# Sequence changes in a minibinder against a Mesorhizobium DUF4304 protein

The target was a DUF4304 domain-containing protein from Mesorhizobium.

Target sequence: MSGGEEAIVQALVETASHYGFRGVRAKNFYREWPETICVLNLQKSSWGPQFYINAAVWFARLGPERRPKEYNCHIRWRVNSQMEDEQSKAFEQALNLEHPLPDDQRLSLIKDGVDAYGFRLLSRCDSEEAALRVADECEPQVMVALAARSQEKAN

Starting minibinder, 87 residues: EKIKLRVIVPFNGIEYEESLYADPDEKDYVLDLGNGTLLALEIPDELLSEEAEGESFVFTNPIVLTGEDSDDDDVSMSGKPVTVTVI

Predicted complex (target, then binder):
């Protein structure tokens, strides 16, 4: 693991710990409430040394998964999509290991971004109603399953 | 002024809703569905107006692009239409 990748992982592990999320292989970080499972996901590109960070919420009434994959969750957003353009660009560059950046700056940029737009928002998603309010705040850069807005039971 | 569009997109067996704010002068948009899947939409001119509120268009065979690799082989949206509605 390169020093740049170590900085990304360190930022995620430290911030996840602060918000009570439990990491799985430093790729997925989970926190569970009775109605929801919140996920923060580190996604690695196969096209180069580039990463993406995704946030997601699983609604327990819609299925039995306890460690859902981020892309199967009922509310989903990319963390930097919630940032202003300048911060979003810096965050994307910090996740690109080909971008020259001191490791401490890379760590700080990632940590601040995942704090504000990942774990902090996810920590509010402690019920379906609260998660849907967070999703409304993330508009337009959020995907919401139609089933998450319905009171109908899953088949 | 931007036109607000409601996009209903099937992905991995789930129907998702996403909002899209379209410039009336720009009809080509790319939605990131996650897990390495991008959806390219050419919004019909007739929907690019605030006067079109409530109008819908169905993409019966939308263009799907791959922008980055997935670490899972369950990604699919083939064969399912995407609906766009002016709201």
């Amino acid at each position: 693991m390169s020093g740049g990748e170590e900085a990304i992982v360190q930022a995620l592990v430290e911030t996840a710990s602060h918000y009570g999320f439990r990491g799985v292989r430093a790729k997925n970080f989970y926190r569970e409430w009775p109605e929801t499972i919140c996920v923060l996901n580190l996604q690695k590109s196969s096209w180069g040394p580039q990463f993406y960070i995704n946030a997601a919420v699983w609604f327990a009434r819609l299925g039995p998964e306890r460690r859902p994959k981020e892309y199967n969750c009922h509310i989903r957003w990319r963390v930097n999509s919630q940032m202003e353009d300048e911060q979003s660009k810096a965050f994307e560059q910090a996740l690109n290991l080909e971008h020259p950046l001191p490791d401490d700056q890379r760590l700080s940029l990632i940590k601040d971004g995942v704090d504000a737009y990942g774990f902090r928002l996810l920590s509010r998603c402690d019920s379906e109603e609260a998660a849907l309010r967070v999703a409304d705040e993330c508009e337009p850069q959020v995907m919401v399953a139609l089933a998450a807005r319905s009171q109908e039971k899953a088949n | 002024e931007k036109i607000k569009l409601r996009v209903i997109v099937p992905f991995n067996g789930i129907e998702y809703e996403e909002s899209l704010y379209a410039d009336p002068d720009e009809k080509d948009y790319v939605l990131d569905l996650g897990n390495g899947t991008l959806l390219a939409l050419e919004i019909p001119d007739e929907l690019l107006s605030e006067e079109a509120e409530g109008e819908s268009f169905v993409f019966t065979n939308p263009i799907v692009l791959t922008g980055e690799d997935s670490d899972d082989d369950d990604v699919s949206m083939s064969g399912k239409p995407v609906t766009v509605t002016v709201i």

The target's site included an exposed strand edge around Met143 and Val144, flanked by Glu139 and Arg149, and a neighboring surface bearing Ser46, Tyr71 and Arg76. The binder's second strand paired with that edge, while its loops reached the neighboring surface. All structures and effects described here came from computational prediction, and binding was never measured.

Each step changed the baseline, meaning the best design up to that point. Residues belong to the binder unless assigned to the target.

## 1. Positions 9 and 18

Changing Val9 to Met and Glu18 to Arg improved predicted engagement over the starting design. Valine had only grazed target Met143, whereas the longer methionine lay against it, plausibly extending the hydrophobic contact. Position 18 touched the same residue before and after. Both changes were kept, their individual effects unresolved.

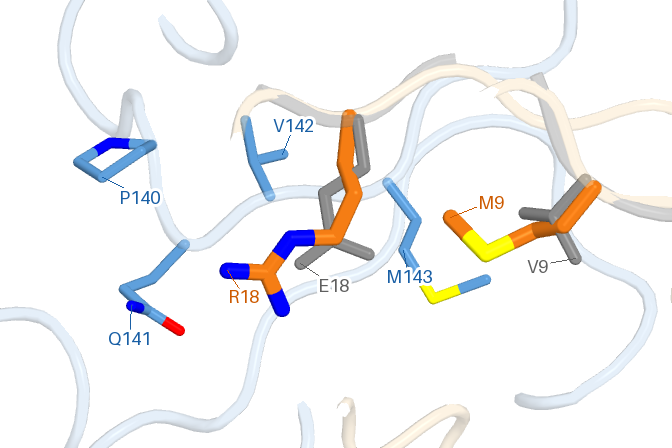
Glu18 to Arg and Val9 to Met near target Pro140 and Met143, with old side chains gray, new ones orange and target residues blue. Here and below, any dashes link polar atoms that lie close in one sampled model; the text goes by what most predictions agree on, which may be fewer bonds.

## 2. Positions 35, 57, 67 and 68

Together, Asn35 to Tyr, Phe57 to Val, Gly67 to Met and Glu68 to Ser strengthened predicted binding. Asn35 had rested against target Tyr71; the larger tyrosine also reached target Gln43 and hydrogen-bonded to target Glu70. Met67 engaged target Trp47, position 68 traded target Trp47 and Tyr52 for a backbone bond to target Ser46, and position 57 stayed off the interface. All four entered the baseline.

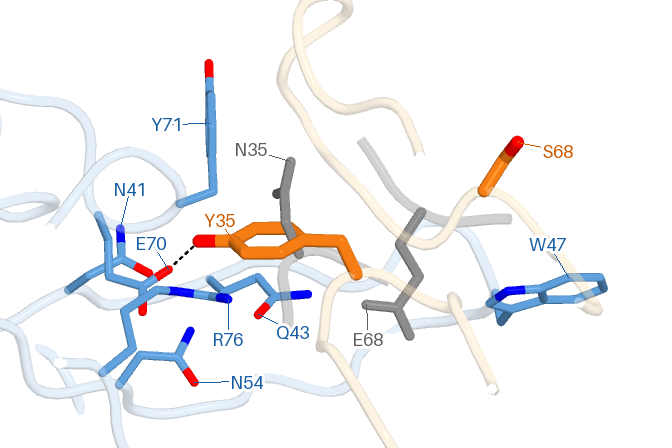
Asn35 to Tyr and Glu68 to Ser near target Gln43, Trp47, Glu70 and Tyr71.

## 3. Positions 68 and 73

Ser68 to Glu with Asp73 to Ser was predicted to be neutral. The backbone hydrogen bond of position 68 moved from target Ser46 to target Trp47, Asp69 lost contacts, and position 73 remained unengaged. This loop apparently tolerated several arrangements. The baseline was retained.

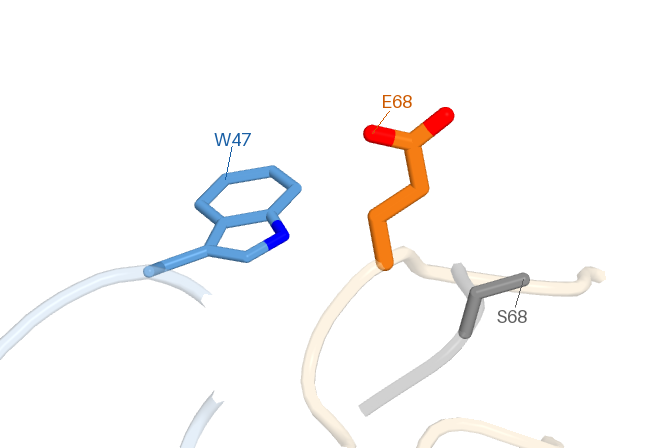
Ser68 to Glu beside target Trp47.

## 4. Positions 28, 67 and 68

For Asp28 to Glu, Met67 to Gly and Ser68 to Glu, the computed outcome was positive for binding. Position 67 released target Trp47, but the Glu68 backbone bonded to target Ser45 and Tyr52, Ser70 bonded to target Ser46 and Trp47, and Asp69 formed a salt bridge with target Arg78. Restoring the flexible glycine may have let the loop settle, although Glu28, away from the interface, could also have contributed. All three were carried forward.

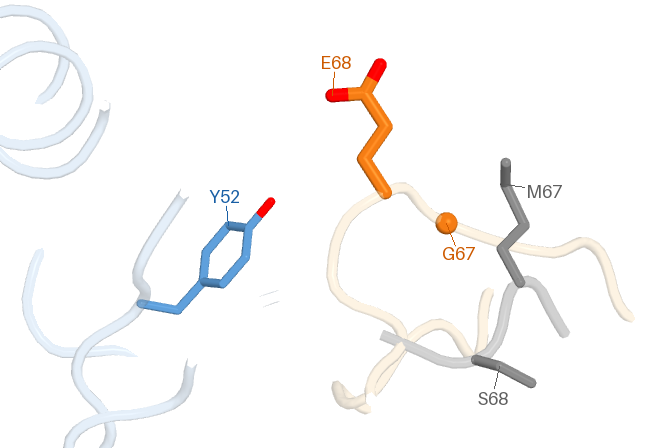
Ser68 to Glu and Met67 to Gly near target Tyr52, with the old binder overlaid on the new pose.

## 5. Positions 20 and 61

With Leu20 to Phe and Asn61 to Ala, engagement was expected to be severely impaired. Neither original residue had a stable target contact, and Phe20 only brushed target Pro140. However, Ser19 lost target Glu139 and Met9 lost target Met143, suggesting an indirect disturbance of the binding strands. The pair was discarded.

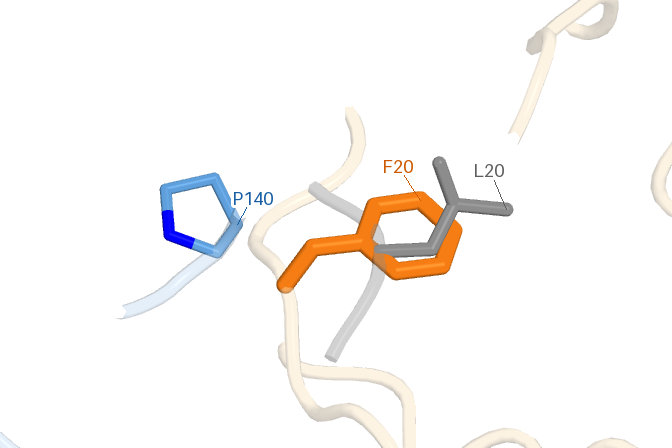
Leu20 to Phe beside target Pro140.

## 6. Positions 35, 68, 73 and 75

Tyr35 to Asn, Glu68 to Lys, Asp73 to Val and Val75 to Asp appeared unfavorable to modelled binding. The shorter Asn35 still touched target Tyr71 but lost hydrogen bonds to target Asn41 and Glu70. Lys68 lacked the glutamate's backbone bonds, and positions 73 and 75 both left target Tyr71. Any of these losses could have mattered, and the baseline stood.

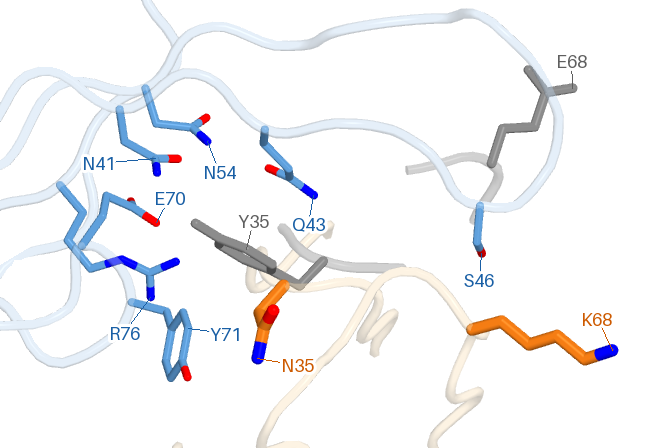
Tyr35 to Asn and Glu68 to Lys near target Asn41, Ser46, Glu70 and Tyr71.

## 7. Positions 9 and 68

Changing Met9 to Arg and Glu68 to Lys sharply reduced predicted engagement. Arg9 gave up target Met143 and brought a positive charge close to target Arg76, probably replacing hydrophobic contact with repulsion. Lys68 also lost the bonds to target Ser45 and Tyr52. Neither was kept.

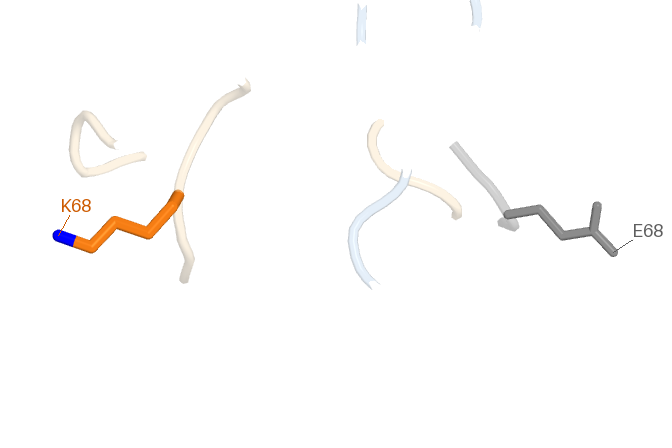
Glu68 to Lys, with the old binder overlaid on the new pose and no target residue close enough to draw.

## 8. Positions 30 and 50

Val30 to Thr and Glu50 to Ser left predicted binding essentially unchanged. Neither position had a lasting target contact before or after, consistent with that tolerance. The baseline stayed as it was.

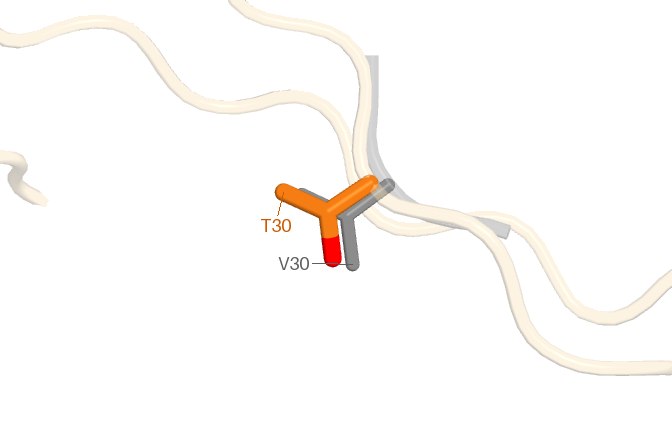
Val30 to Thr, with no target residue close enough to draw.

## 9. Positions 15 and 16

Glu15 to Ile with Tyr16 to Ala was a large predicted setback. Ile15 preserved the backbone bond and packing with target Leu146. Tyr16 had hydrogen-bonded to the target backbone at Tyr71 and Cys73 while nestling among target Arg76, Met143, Val144 and Ala145; of these, alanine reached only Met143. Removing the ring probably hollowed out the interface, though that change was not tested alone. Both were dropped.

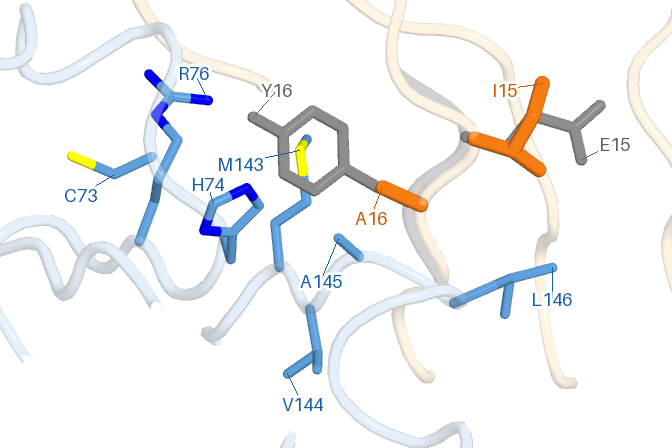
Tyr16 to Ala and Glu15 to Ile near target Cys73, Arg76, Met143 and Leu146.

## 10. Positions 12, 21 and 34

For Asn12 to Trp, Tyr21 to Lys and Gly34 to Trp, the computed outcome was strongly negative for binding. The variant could not be placed reliably on the target, so its contacts offered no explanation. Previously, Tyr21 had engaged target Glu139 and Pro140, while Asn12 and Gly34 had skimmed the surface, where tryptophans may have been too bulky. None was adopted.

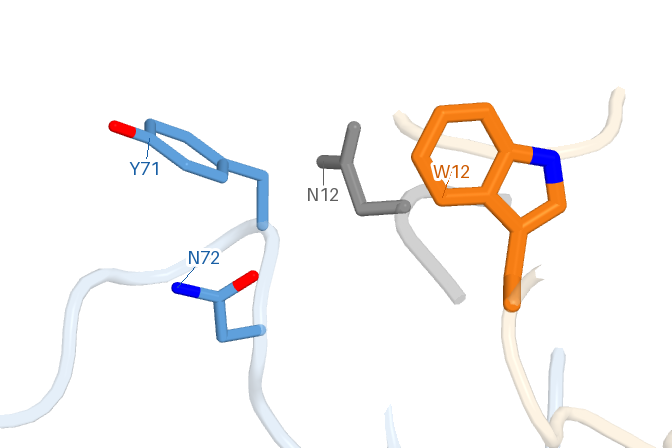
Asn12 to Trp near target Tyr71 and Asn72, with the variant overlaid on the earlier pose.

## 11. Positions 18, 70 and 73

With Arg18 to Met, Ser70 to Asp and Asp73 to Ser, engagement was expected to be impaired. The methionine side chain could not donate arginine's hydrogen bond to the backbone of target Pro140. Asp70 exchanged bonds to target Ser46 and Trp47 for a salt bridge with target Lys27, and Ser73 scarcely reached target Tyr71. The new charge pairing apparently did not compensate, and the baseline remained.

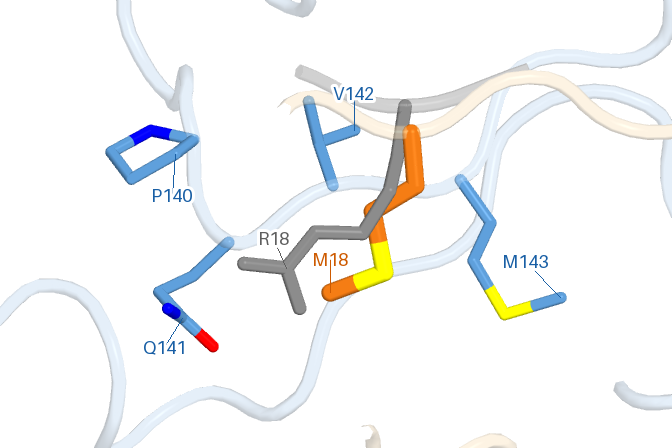
Arg18 to Met near target Pro140, Gln141 and Met143.

## 12. Positions 9, 35 and 73

Met9 to Gly, Tyr35 to Pro and Asp73 to Ser seemed unfavorable to predicted binding. Without a side chain, Gly9 lost target Met143. Pro35 retained target Tyr71 but neither of tyrosine's hydrogen bonds, and Ser73 disengaged. Glu17 also lost its salt bridge with target Arg149. The set was rejected.

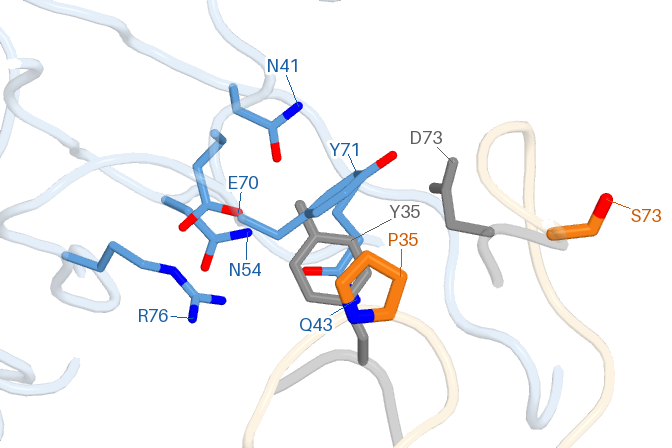
Tyr35 to Pro and Asp73 to Ser near target Asn41, Glu70 and Tyr71.

## 13. Positions 17, 18 and 35

Changing Glu17 to Met, Arg18 to Leu and Tyr35 to Val greatly reduced predicted engagement. Each hydrophobic replacement kept some packing but lost polar links to the target: the salt bridge to Arg149, the hydrogen bond to Pro140, and those to Asn41 and Glu70, respectively. Packing alone seemed insufficient across these positions, and none was retained.

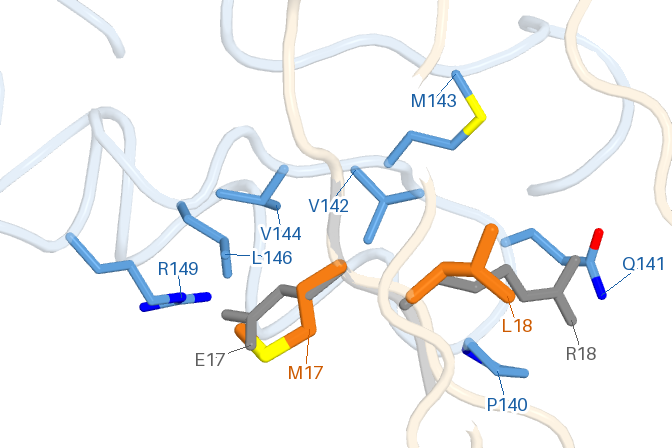
Glu17 to Met and Arg18 to Leu near target Pro140, Met143, Val144 and Arg149.

## 14. Positions 6, 16 and 19

Arg6 to Met, Tyr16 to Trp and Ser19 to Asp markedly weakened predicted binding. Trp16 packed broadly but lacked tyrosine's hydrogen bonds to the target backbone, suggesting that aromatic bulk was not enough. Asp19 placed a negative charge beside target Glu139, a likely repulsion, while position 6 lost only a marginal contact. The baseline was unchanged.

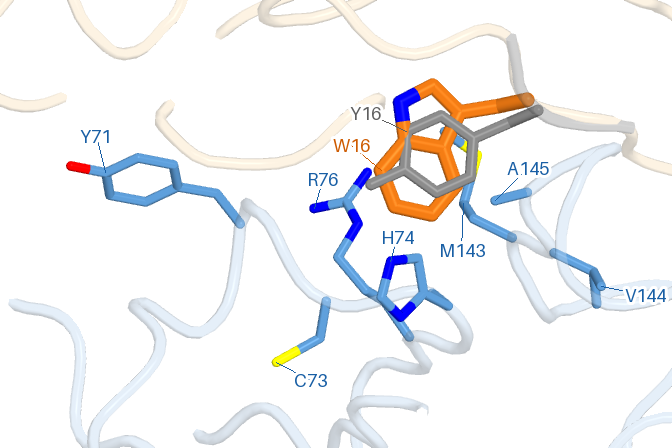
Tyr16 to Trp near target Tyr71, Cys73, Arg76 and Met143.

## 15. Positions 30, 73 and 79

Val30 to Thr, Asp73 to Ser and Gly79 to Asp amounted to a predicted improvement. Positions 30 and 79 stayed clear of the target, and position 73 lay against target Tyr71 as before. Asn12 gained a hydrogen bond to that residue's backbone, while Ser70 lost one to target Ser46. These contacts did not clearly explain the gain. All three joined the baseline.

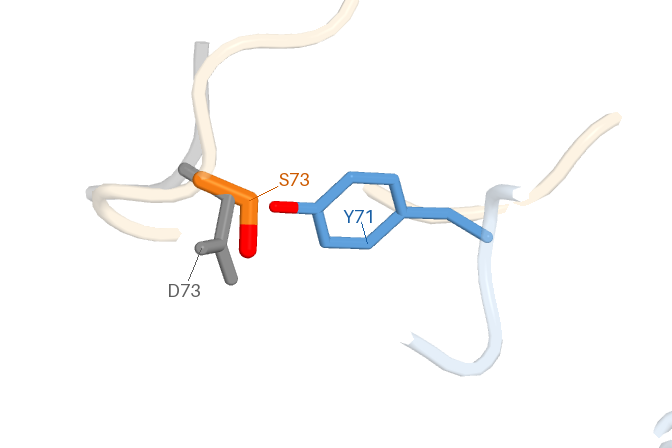
Asp73 to Ser beside target Tyr71.

## 16. Positions 35, 73 and 74

For Tyr35 to Glu, Ser73 to His and Asp74 to Ile, the computed outcome was negative for binding. Where tyrosine had hydrogen-bonded to target Glu70, Glu35 presented a like charge that was presumably repelled. His73 and Ile74 both fell out of contact with target Tyr71. The changes were set aside.

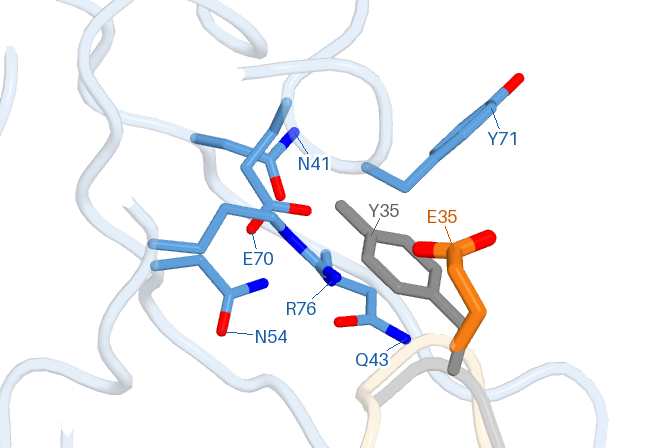
Tyr35 to Glu near target Asn41, Gln43, Glu70 and Tyr71.

## 17. Positions 17, 21 and 33

With Glu17 to Lys, Tyr21 to Lys and Leu33 to His, engagement was expected to be heavily impaired. Lys17 kept its strand pairing but switched its salt bridge from target Arg149 to target Glu139, possibly displacing Lys4, which lost that partner. Lys21 left the interface, and His33 largely lost leucine's hold on target Arg76 and Met143. None was carried forward.

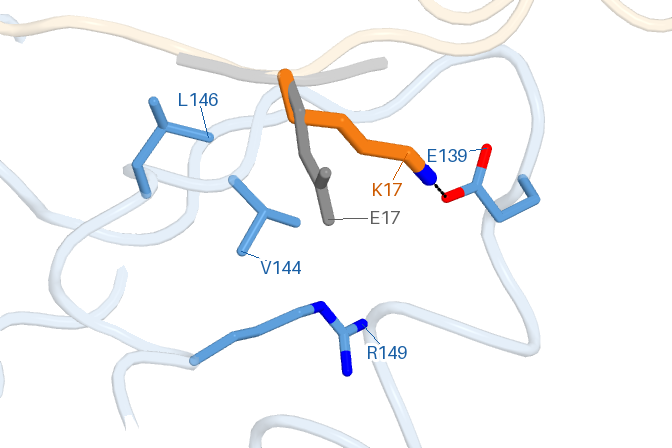
Glu17 to Lys near target Glu139, Val144, Leu146 and Arg149.

## 18. Positions 17, 68 and 70

Glu17 to His, Glu68 to Arg and Ser70 to Thr appeared unfavorable to modelled binding. His17 still reached target Arg149, but through packing and a hydrogen bond, perhaps a poor substitute for the salt bridge. The backbone bond of position 68 shifted from target Ser45 to target Ser46, and Thr70 lost the bond to target Trp47. The baseline was retained.

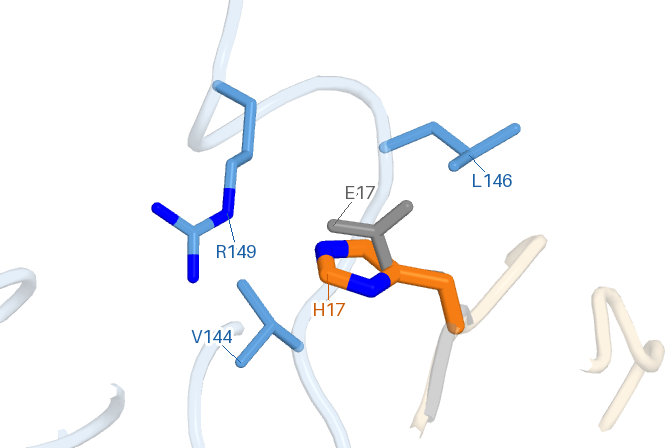
Glu17 to His near target Val144, Leu146 and Arg149.

## Final design and target preferences

The best design came from step 15 and was predicted to bind far better than the start. It differed by Met9, Arg18, Glu28, Thr30, Tyr35, Val57, Ser73 and Asp79.

Final sequence: EKIKLRVIMPFNGIEYERSLYADPDEKEYTLDLGYGTLLALEIPDELLSEEAEGESVVFTNPIVLTGEDSDDSDVSMSDKPVTVTVI

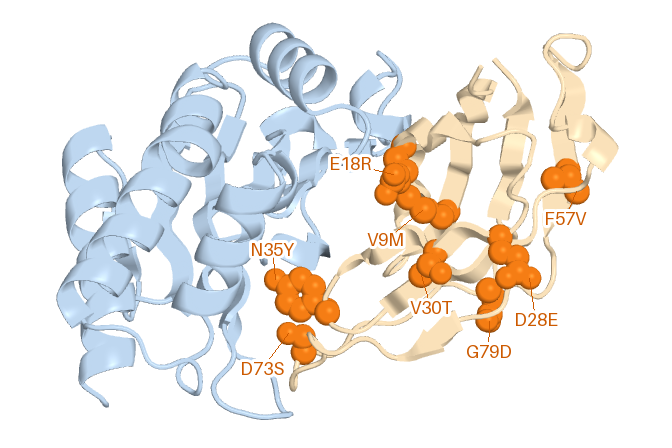
The final complex, with the target pale blue, the binder pale orange and side chains differing from the start as orange spheres.

Because changes were always combined, preferences at single positions remain inferences. The predictions favored a strand paired with target Leu146 and Val144 through positions 15 and 17, with Tyr16 supplying both a ring and a hydroxyl. Around it, they favored hydrophobic residues at 9 and 33 against target Met143, an acid at 17 facing target Arg149, and a hydrogen-bond donor at 18. Lys4 and the uncharged hydroxyls of Ser19 and Tyr21 suited target Glu139. On the neighboring surface, they favored tyrosine at 35 and a loop carrying Gly67, Glu68, Asp69 and Ser70.

The predictions disfavored designs that placed like charges beside target Arg76, Glu70 or Glu139, put basic residues at 68, or traded polar contacts for packing alone. They also suggested caution with added bulk at 12, 20 and 34, even though those positions made little direct contact.